# Side-chain choices in an antibody against CyaY

The target is the iron-sulfur cluster assembly protein CyaY of Azotobacter vinelandii: MSLTEARFHELIDDLQQNVEDVFEDSDLDVDLENSAGVLSVRFENGSQLILSRQEPLRQLWLAARSGGFHFDYDEAGGRWICDASGDSLGELLARVTLEQIGEELEFPEL

The starting binder is an antibody Fv: VH: QVTLVESGGGVVQPGRSLRLSCAFSGFSLSTVTVGVGWIRQAPGKGLEWVAHIYMEDEKYYNPALKSRFTISRDNSKNTLYLQMNSLRAEDTAVYFCARIEWQNDFLFDYWGQGTTVTVSS VL: DIQMTQSPSFLSASVGDRVSITCKASQDIKRHVAWYQQKPGKAPKLLIYYASELQSGVPDRFSGSGSGTDFTLTISSLQPEDFATYYCQQYYSTPWTFGQGTKLEIK

Here is the predicted structure of the unmutated complex.
Amino acid sequence: MSLTEARFHELIDDLQQNVEDVFEDSDLDVDLENSAGVLSVRFENGSQLILSRQEPLRQLWLAARSGGFHFDYDEAGGRWICDASGDSLGELLARVTLEQIGEELEFPEL
Amino acid sequence: QVTLVESGGGVVQPGRSLRLSCAFSGFSLSTVTVGVGWIRQAPGKGLEWVAHIYMEDEKYYNPALKSRFTISRDNSKNTLYLQMNSLRAEDTAVYFCARIEWQNDFLFDYWGQGTTVTVSS
Amino acid sequence: DIQMTQSPSFLSASVGDRVSITCKASQDIKRHVAWYQQKPGKAPKLLIYYASELQSGVPDRFSGSGSGTDFTLTISSLQPEDFATYYCQQYYSTPWTFGQGTKLEIK
């Protein structure tokens, strides 16, 4: 048994705060909103990233221009891993941000 | 209450064009978490995805239809359009307008009643 | 294009029965399957997404399972209002494609 409900929410809260910190520390003009456990990142060009939680599956879900992505938490590695591709959340966030706004950002191990 | 109402169907000759409309209420495309699209169903057949728009202006098309069909919208009128050019007999179908929502993985959660397009001489 | 093949094409069952409908994808689509219900002369209604997630407002007698290529929709205790045609849909890659449908009739 890897994740309790409480642990799952703590992990999601932590990853959302880390993502907010990356964008807040950047020179980018983005609108950040975290409401009801859902983080929305809106870029100047009108495109978005949305990070939400699917509690019954213990998954993080990311909505981006290129599609929807679903992540399981890898306890051994301490990262969220895309169930379809094996990419980490940090790798995928960097990729979709570059695709959507043309900016290279580095994300911590997520 | 979410509603979607299609219009603009009818009988047309092959090679002609037709524009379908979908008036919707109970939601707005100005929210980036919601989209709308078109699905069609030929008589006695299954469902076929045509096209959809979500976010501000991200458009996706069935590749088999992309050269002839154009999806568009008018946010001031809460209306979705499908411009269909060079119509063929195989385009005969009921055309449904449907809403997509990110929380159900961008799948079609509310549907209109459909409008019928018949392409025949 | 990814083909979705449903079986059976036709199913006759009694109220109270447990019924299952299967859908097979022509390639691995992970869990990217939805199920729809359509009654004659009506638009489809979303039942299940992501293979097993129940859409809001859908009775819990409906359930979905499977991953990879093989997927199942189950109705645990068939009700008179469940008489309809059921479609699976893959949304792993475009074009999004539907199965040919399974018509469920009440004996």
């Amino acid at each position: 048994m890897s994740l309790t409900e409480a642990r799952f929410h703590e992990l999601i809260d932590d990853l959302q705060q880390n993502v907010e910190d990356v964008f807040e520390d950047s020179d980018l003009d983005v609108d950040l909103e975290n409401s009801a456990g859902v983080l929305s990142v809106r870029f100047e060009n009108g495109s978005q990233l949305i990070l939400s939680r699917q509690e019954p599956l213990r998954q993080l879900w990311l909505a981006a221009r290129s599609g929807g992505f679903h992540f399981d938490y890898d306890e051994a590695g301490g990262r969220w891993i895309c169930d379809a591709s094996g990419d980490s959340l940090g790798e995928l966030l960097a990729r979709v941000t570059l695709e959507q706004i043309g900016e290279e950002l580095e994300f911590p191990e997520l | 209450q979410v509603t979607l109402v299609e219009s603009g169907g009818g009988v047309v000759q092959p090679g002609r064009s037709l524009r379908l409309s979908c008036a919707f209420s109970g939601f707005s495309l100005s929210t980036v978490t919601v989209g709308v699209g078109w699905i069609r169903q030929a008589p006695g057949k299954g469902l076929e995805w045509v096209a959809h728009i979500y976010m501000e202006d991200e458009k996706y098309y069935n590749p088999a239809l992309k050269s002839r069909f154009t999806i568009s919208r008018d946010n001031s009128k809460n209306t979705l359009y499908l411009q269909m050019n060079s119509l063929r007999a195989e385009d005969t179908a009921v055309y449904f307008c449907a809403r997509i929502e990110w929380q159900n993985d961008f799948l079609f959660d509310y549907w209109g009643q459909g409008t019928t397009v018949t392409v025949s001489s | 294009d990814i083909q979705m093949t449903q079986s059976p094409s036709f199913l006759s069952a009694s109220v109270g029965d447990r019924v299952s409908i299967t859908c097979k994808a022509s390639q691995d689509i992970k869990r990217h399957v939805a199920w729809y219900q359509q009654k004659p002369g009506k638009a489809p209604k979303l039942l299940i997404y992501y293979a097993s997630e129940l859409q809001s407002g859908v009775p819990d007698r409906f359930s979905g399972s499977g991953s990879g290529t093989d997927f199942t929709l189950t109705i645990s205790s068939l009700q008179p209002e469940d008489f309809a045609t059921y479609y699976c849909q893959q949304y792993y890659s475009t074009p999004w494609t539907f199965g040919q449908g399974t018509k469920l009739e009440i004996k």

The site lies mainly on CyaY's strands, from Gln48 and Ile50 across to Trp61 and His70, with Arg65 and Asp83 in neighboring loops. Residues are numbered sequentially along each chain, without an antibody numbering scheme.

All structures here are computed, and every verdict on binding is a prediction drawn from them, not a measurement. Each mutant is built on the baseline, the best design so far, and compared with it.

## 1. Heavy-chain V32L, light-chain H32M

Heavy-chain Val32 rests against target Gln48, and light-chain His32 against target His70. What do longer hydrophobic side chains do here?

Predicted binding hardly changes, and the starting design remains the baseline. The leucine touches target Gly46 and Ser47 instead, while the methionine only grazes Gly68 and His70. Apparently one set of modest contacts replaces another.

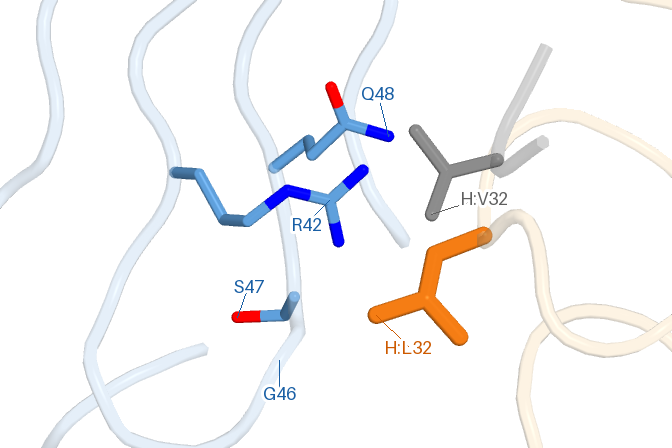
Heavy-chain V32L beside target Gly46, Ser47 and Gln48, with the old side chain gray, the new one orange and target residues blue. These views use one predicted model apiece and draw its polar contacts as dashes; the text follows the consensus of the predictions, so the two can differ.

## 2. Heavy-chain E58S, light-chain Y50W

Heavy-chain Glu58 forms a salt bridge with target Arg65. Light-chain Tyr50 contacts target Leu57, Trp61 and His70 and hydrogen-bonds to Asp83. What follows from removing the charge and enlarging the ring?

The calculation strongly disfavors the pair. No reliable pose emerges, so the lost charge, the lost hydroxyl and the added bulk all remain possible causes.

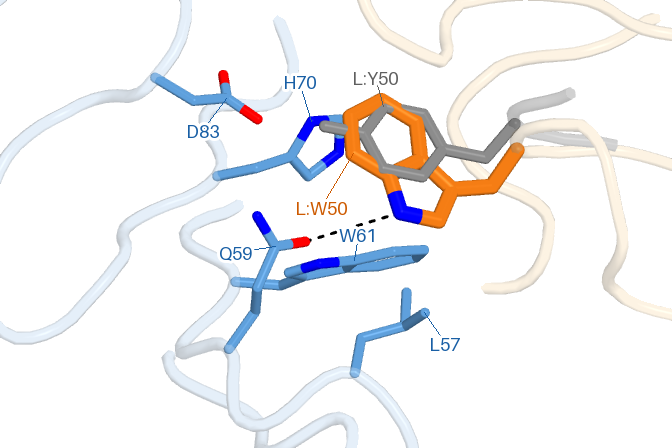
Light-chain Y50W among target Leu57, Trp61, His70 and Asp83.

## 3. Heavy-chain E58S, light-chain Y49M

Suppose heavy-chain E58S instead accompanies methionine at light-chain Tyr49, a framework residue lying against target Trp61. How does this pairing fare?

The modelled interaction is about as strong as before, and the baseline stays. The serine still touches target Arg65 and the methionine Trp61, while the heavy-chain Thr31 backbone gains hydrogen bonds to target Arg42 and Gln48. The salt bridge seems dispensable here, which casts suspicion on Y50W in the previous mutant.

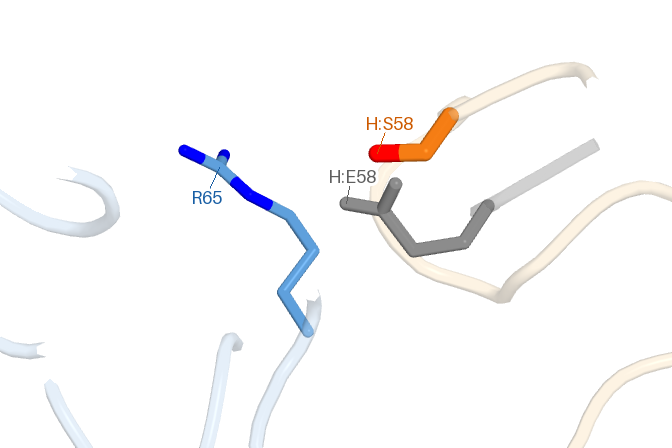
Heavy-chain E58S next to target Arg65.

## 4. Heavy-chain T33V and E58D

Heavy-chain Thr33, in CDR-H1, touches target Ile50, and heavy-chain Glu58 pairs with target Arg65. Does it matter if a hydroxyl becomes a methyl and the acid shortens?

The replacements are predicted to improve binding, and this mutant becomes the baseline. Both contacts persist, including the salt bridge. Valine plausibly suits the nonpolar Ile50 better, but neither replacement is tested alone.

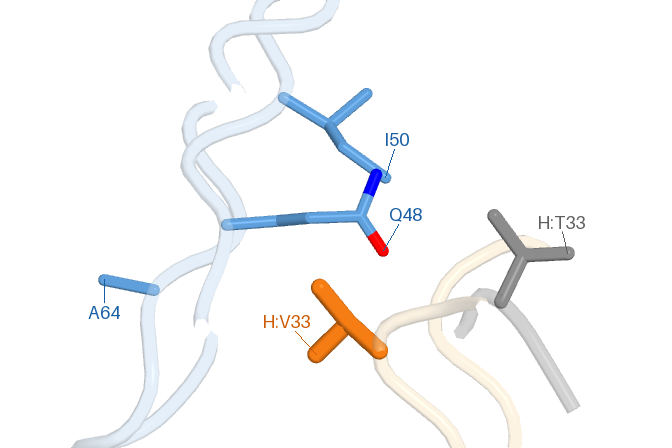
Heavy-chain T33V near target Gln48, Ile50 and Ala64.

## 5. Light-chain Y50Q

Light-chain Tyr50, in CDR-L2, lies against target Leu57, Trp61 and His70 and bonds to Asp83. How does glutamine compare?

This mutant is expected to be a much weaker binder, and its pose is uncertain. Glutamine can form hydrogen bonds, but probably cannot replace the ring's broad packing surface.

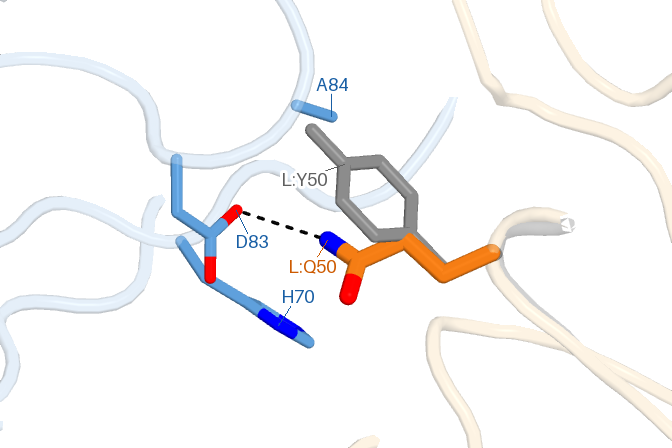
Light-chain Y50Q near target His70, Asp83 and Ala84, with the old binder laid onto the new pose.

## 6. Light-chain H32E and Y50H

Light-chain His32 only brushes target His70 and Ala84, while light-chain Tyr50 spans target residues from Leu57 to Asp83. What happens with an acid at the first position and a smaller ring at the second?

The modelled interaction gets far weaker, with no trustworthy pose. Glutamate may repel target Asp83, and histidine may lack tyrosine's reach, but the effects cannot be separated.

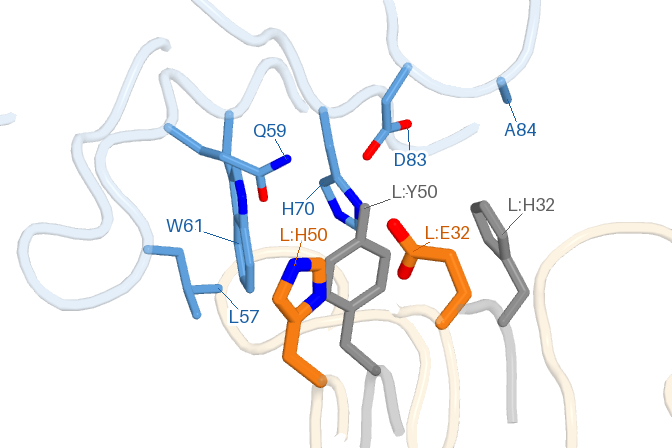
Light-chain Y50H and H32E with target Trp61, His70, Asp83 and Ala84.

## 7. Heavy-chain W102L, light-chain K30L

Heavy-chain Trp102, in CDR-H3, covers target Ile50 and Ala63, and light-chain Lys30 touches target Ala84. What does leucine do at both positions?

It is predicted to destabilize the complex greatly. Light-chain Leu30 keeps the Ala84 contact, but heavy-chain Leu102 meets only target Ser52. The pose shifts, and the salt bridge to target Arg65 disappears. Losing a large ring over a hydrophobic patch is a likely cause, though it is not isolated.

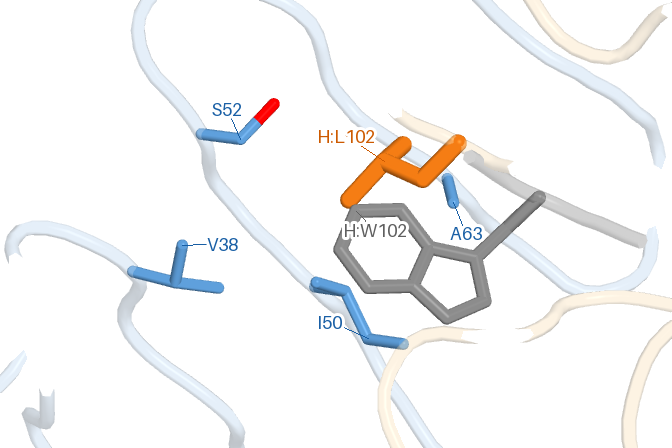
Heavy-chain W102L beside target Val38, Ile50, Ser52 and Ala63.

## 8. Heavy-chain M55Y, light-chain H32Y

Heavy-chain Met55 contacts target Ser47, and light-chain His32, in CDR-L1, scarcely reaches target His70 and Ala84. How do two tyrosines fare?

The calculation favors them, and both enter the baseline. Light-chain Tyr32 hydrogen-bonds to target His70 and Asp83 and rests against Ala84, while light-chain Tyr50 gains a bond to target Gln59. Heavy-chain Tyr55 finds no steady partner, suggesting that the light-chain replacement contributes more.

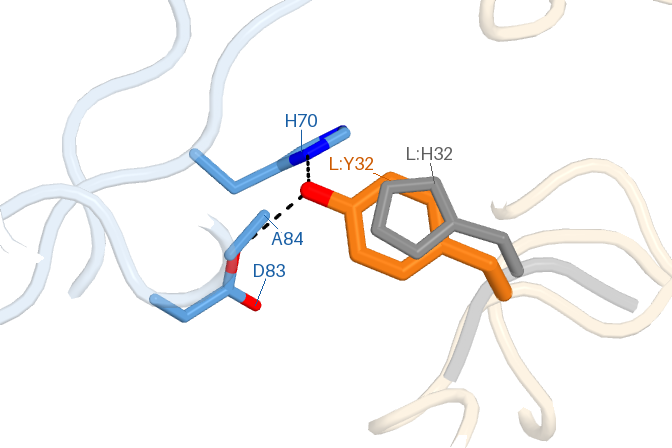
Light-chain H32Y facing target His70, Asp83 and Ala84.

## 9. Heavy-chain Y55M, light-chain Y32F

Heavy-chain Tyr55 has no lasting contact, whereas light-chain Tyr32 bonds to target His70 and Asp83. What if the first reverts to methionine and the second sheds its hydroxyl?

Predicted binding is sharply impaired, and no dependable pose results. Earlier baselines carried the methionine, so the likely cause is phenylalanine, which cannot make those hydrogen bonds.

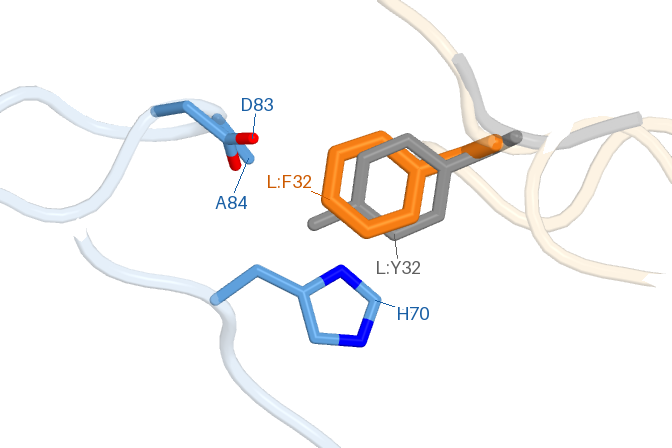
Light-chain Y32F with target His70, Asp83 and Ala84.

## 10. Light-chain Y32W

Tryptophan offers both a ring and a hydrogen-bond donor. Can it stand in for light-chain Tyr32 against target His70, Asp83 and Ala84?

The calculation heavily disfavors it and leaves the pose unresolved. Tyrosine's shape and hydroxyl position probably fit best here, although the contacts do not explain why histidine and methionine were tolerated earlier.

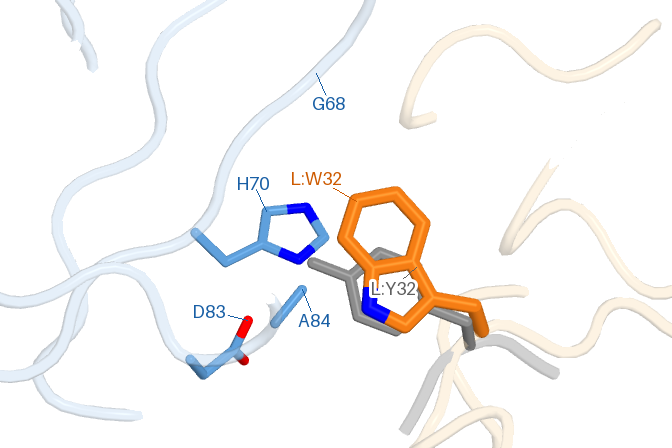
Light-chain Y32W near target Gly68, His70, Asp83 and Ala84.

## 11. Heavy-chain V32S and Y54Q

In the current baseline, heavy-chain Val32 touches target Ser47, and heavy-chain Tyr54, in CDR-H2, skims target Arg65. What comes of smaller, more polar side chains?

The modelled interaction gets much stronger, making this the new baseline. The serine contacts target Ser47 and Arg65 and hydrogen-bonds to the Gln48 backbone, while the glutamine bonds to the Arg65 backbone. Heavy-chain Tyr55 now also bonds to the backbone of target Asn45. Exposed backbone here seems to reward polar partners, though the credit belongs to the pair.

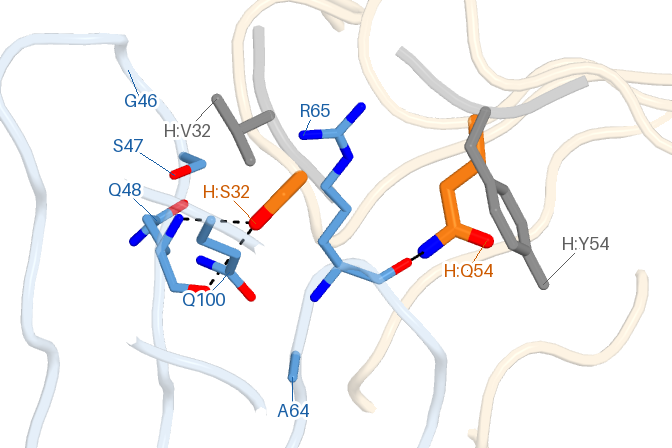
Heavy-chain V32S and Y54Q beside target Ser47, Gln48 and Arg65.

## 12. Light-chain Y50S

Light-chain Tyr50 now bonds to target Gln59 and Asp83 while touching Leu57, Trp61 and His70. How does a hydroxyl without the ring perform?

A weaker binder is expected. Serine retains only the Trp61 contact, and light-chain Tyr32 loses its bond to target His70. The ring presumably both supplies packing and carries the hydroxyl out to its partners.

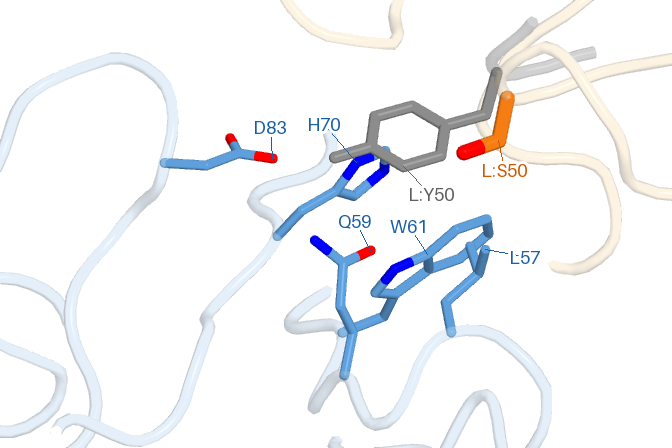
Light-chain Y50S among target Leu57, Gln59, Trp61, His70 and Asp83.

## 13. Heavy-chain D58W and F106H

Heavy-chain Asp58 forms the salt bridge with target Arg65, and heavy-chain Phe106 lies over target Ala63, Gly67 and Gly68. What is the effect of making the first bulky and the second polar?

Together they are predicted to destabilize the complex severely. The tryptophan reaches target Arg65, Ser66 and Glu99, but the histidine holds no steady contact. The pose shifts, and heavy-chain Ser32 loses its contacts. Either replacement could be responsible.

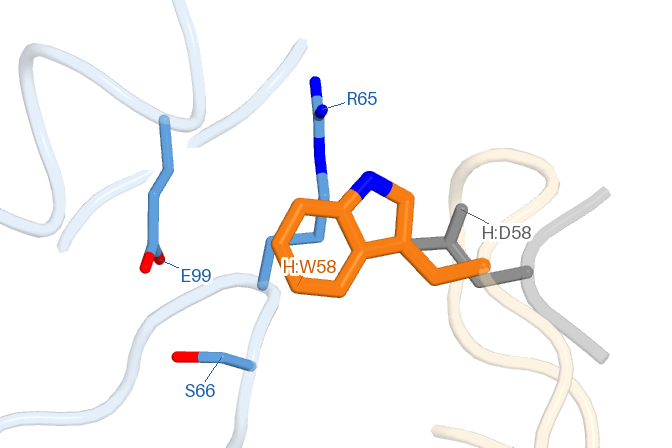
Heavy-chain D58W near target Arg65, Ser66 and Glu99.

## 14. Heavy-chain Y55G

Heavy-chain Tyr55 bonds to the target Asn45 backbone and touches Ser47 and Arg65. What happens without this side chain?

Predicted binding is essentially unchanged, and the baseline stands. Glycine makes no steady contact, and heavy-chain Gln54 loses its backbone bond. New contacts, from heavy-chain Val33 to target Ala64 and light-chain Tyr92 to target Ala84, may compensate.

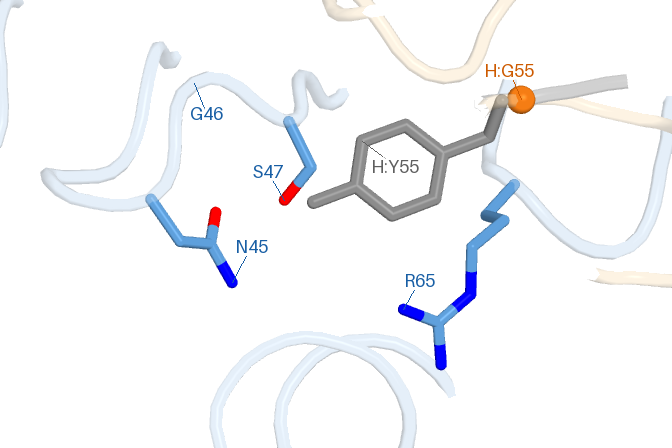
Heavy-chain Y55G beside target Asn45, Ser47 and Arg65.

## What CyaY wants from a binder

The best design is mutant 11, predicted to bind far more strongly than the start. It carries heavy-chain V32S, T33V, Y54Q, M55Y and E58D, plus light-chain H32Y: VH: QVTLVESGGGVVQPGRSLRLSCAFSGFSLSTSVVGVGWIRQAPGKGLEWVAHIQYEDDKYYNPALKSRFTISRDNSKNTLYLQMNSLRAEDTAVYFCARIEWQNDFLFDYWGQGTTVTVSS VL: DIQMTQSPSFLSASVGDRVSITCKASQDIKRYVAWYQQKPGKAPKLLIYYASELQSGVPDRFSGSGSGTDFTLTISSLQPEDFATYYCQQYYSTPWTFGQGTKLEIK

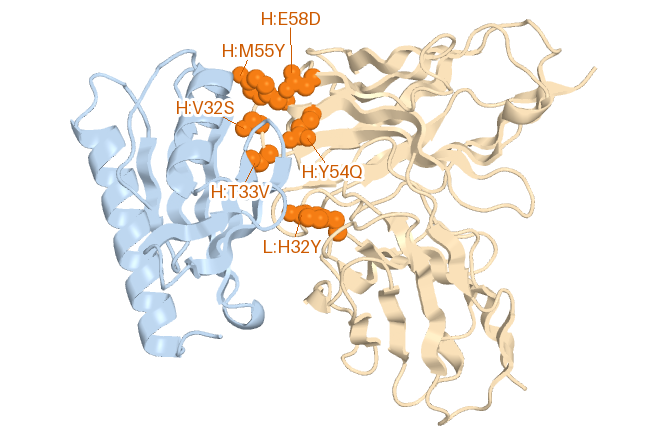
The final complex, with the target pale blue, the binder pale orange and side chains that differ from the start as orange spheres.

The predictions favor tyrosines at light-chain 32 and 50, where rings pack around target His70 and hydroxyls reach Asp83. They also favor hydrophobic cover for target Ile50 and Ala63, supplied by heavy-chain Val33, Trp102 and Phe106, and polar partners for the target backbone, supplied by heavy-chain Ser32 and Gln54. These heavy-chain preferences all rest on paired replacements.

Heavy-chain 55 and light-chain 49 appear tolerant. Aspartate at heavy-chain 58 suits target Arg65, though the salt bridge may not be essential. The changes to avoid, by these calculations, are replacing light-chain Tyr32 or Tyr50, even with another aromatic residue, and making the CDR-H3 aromatics smaller or more polar.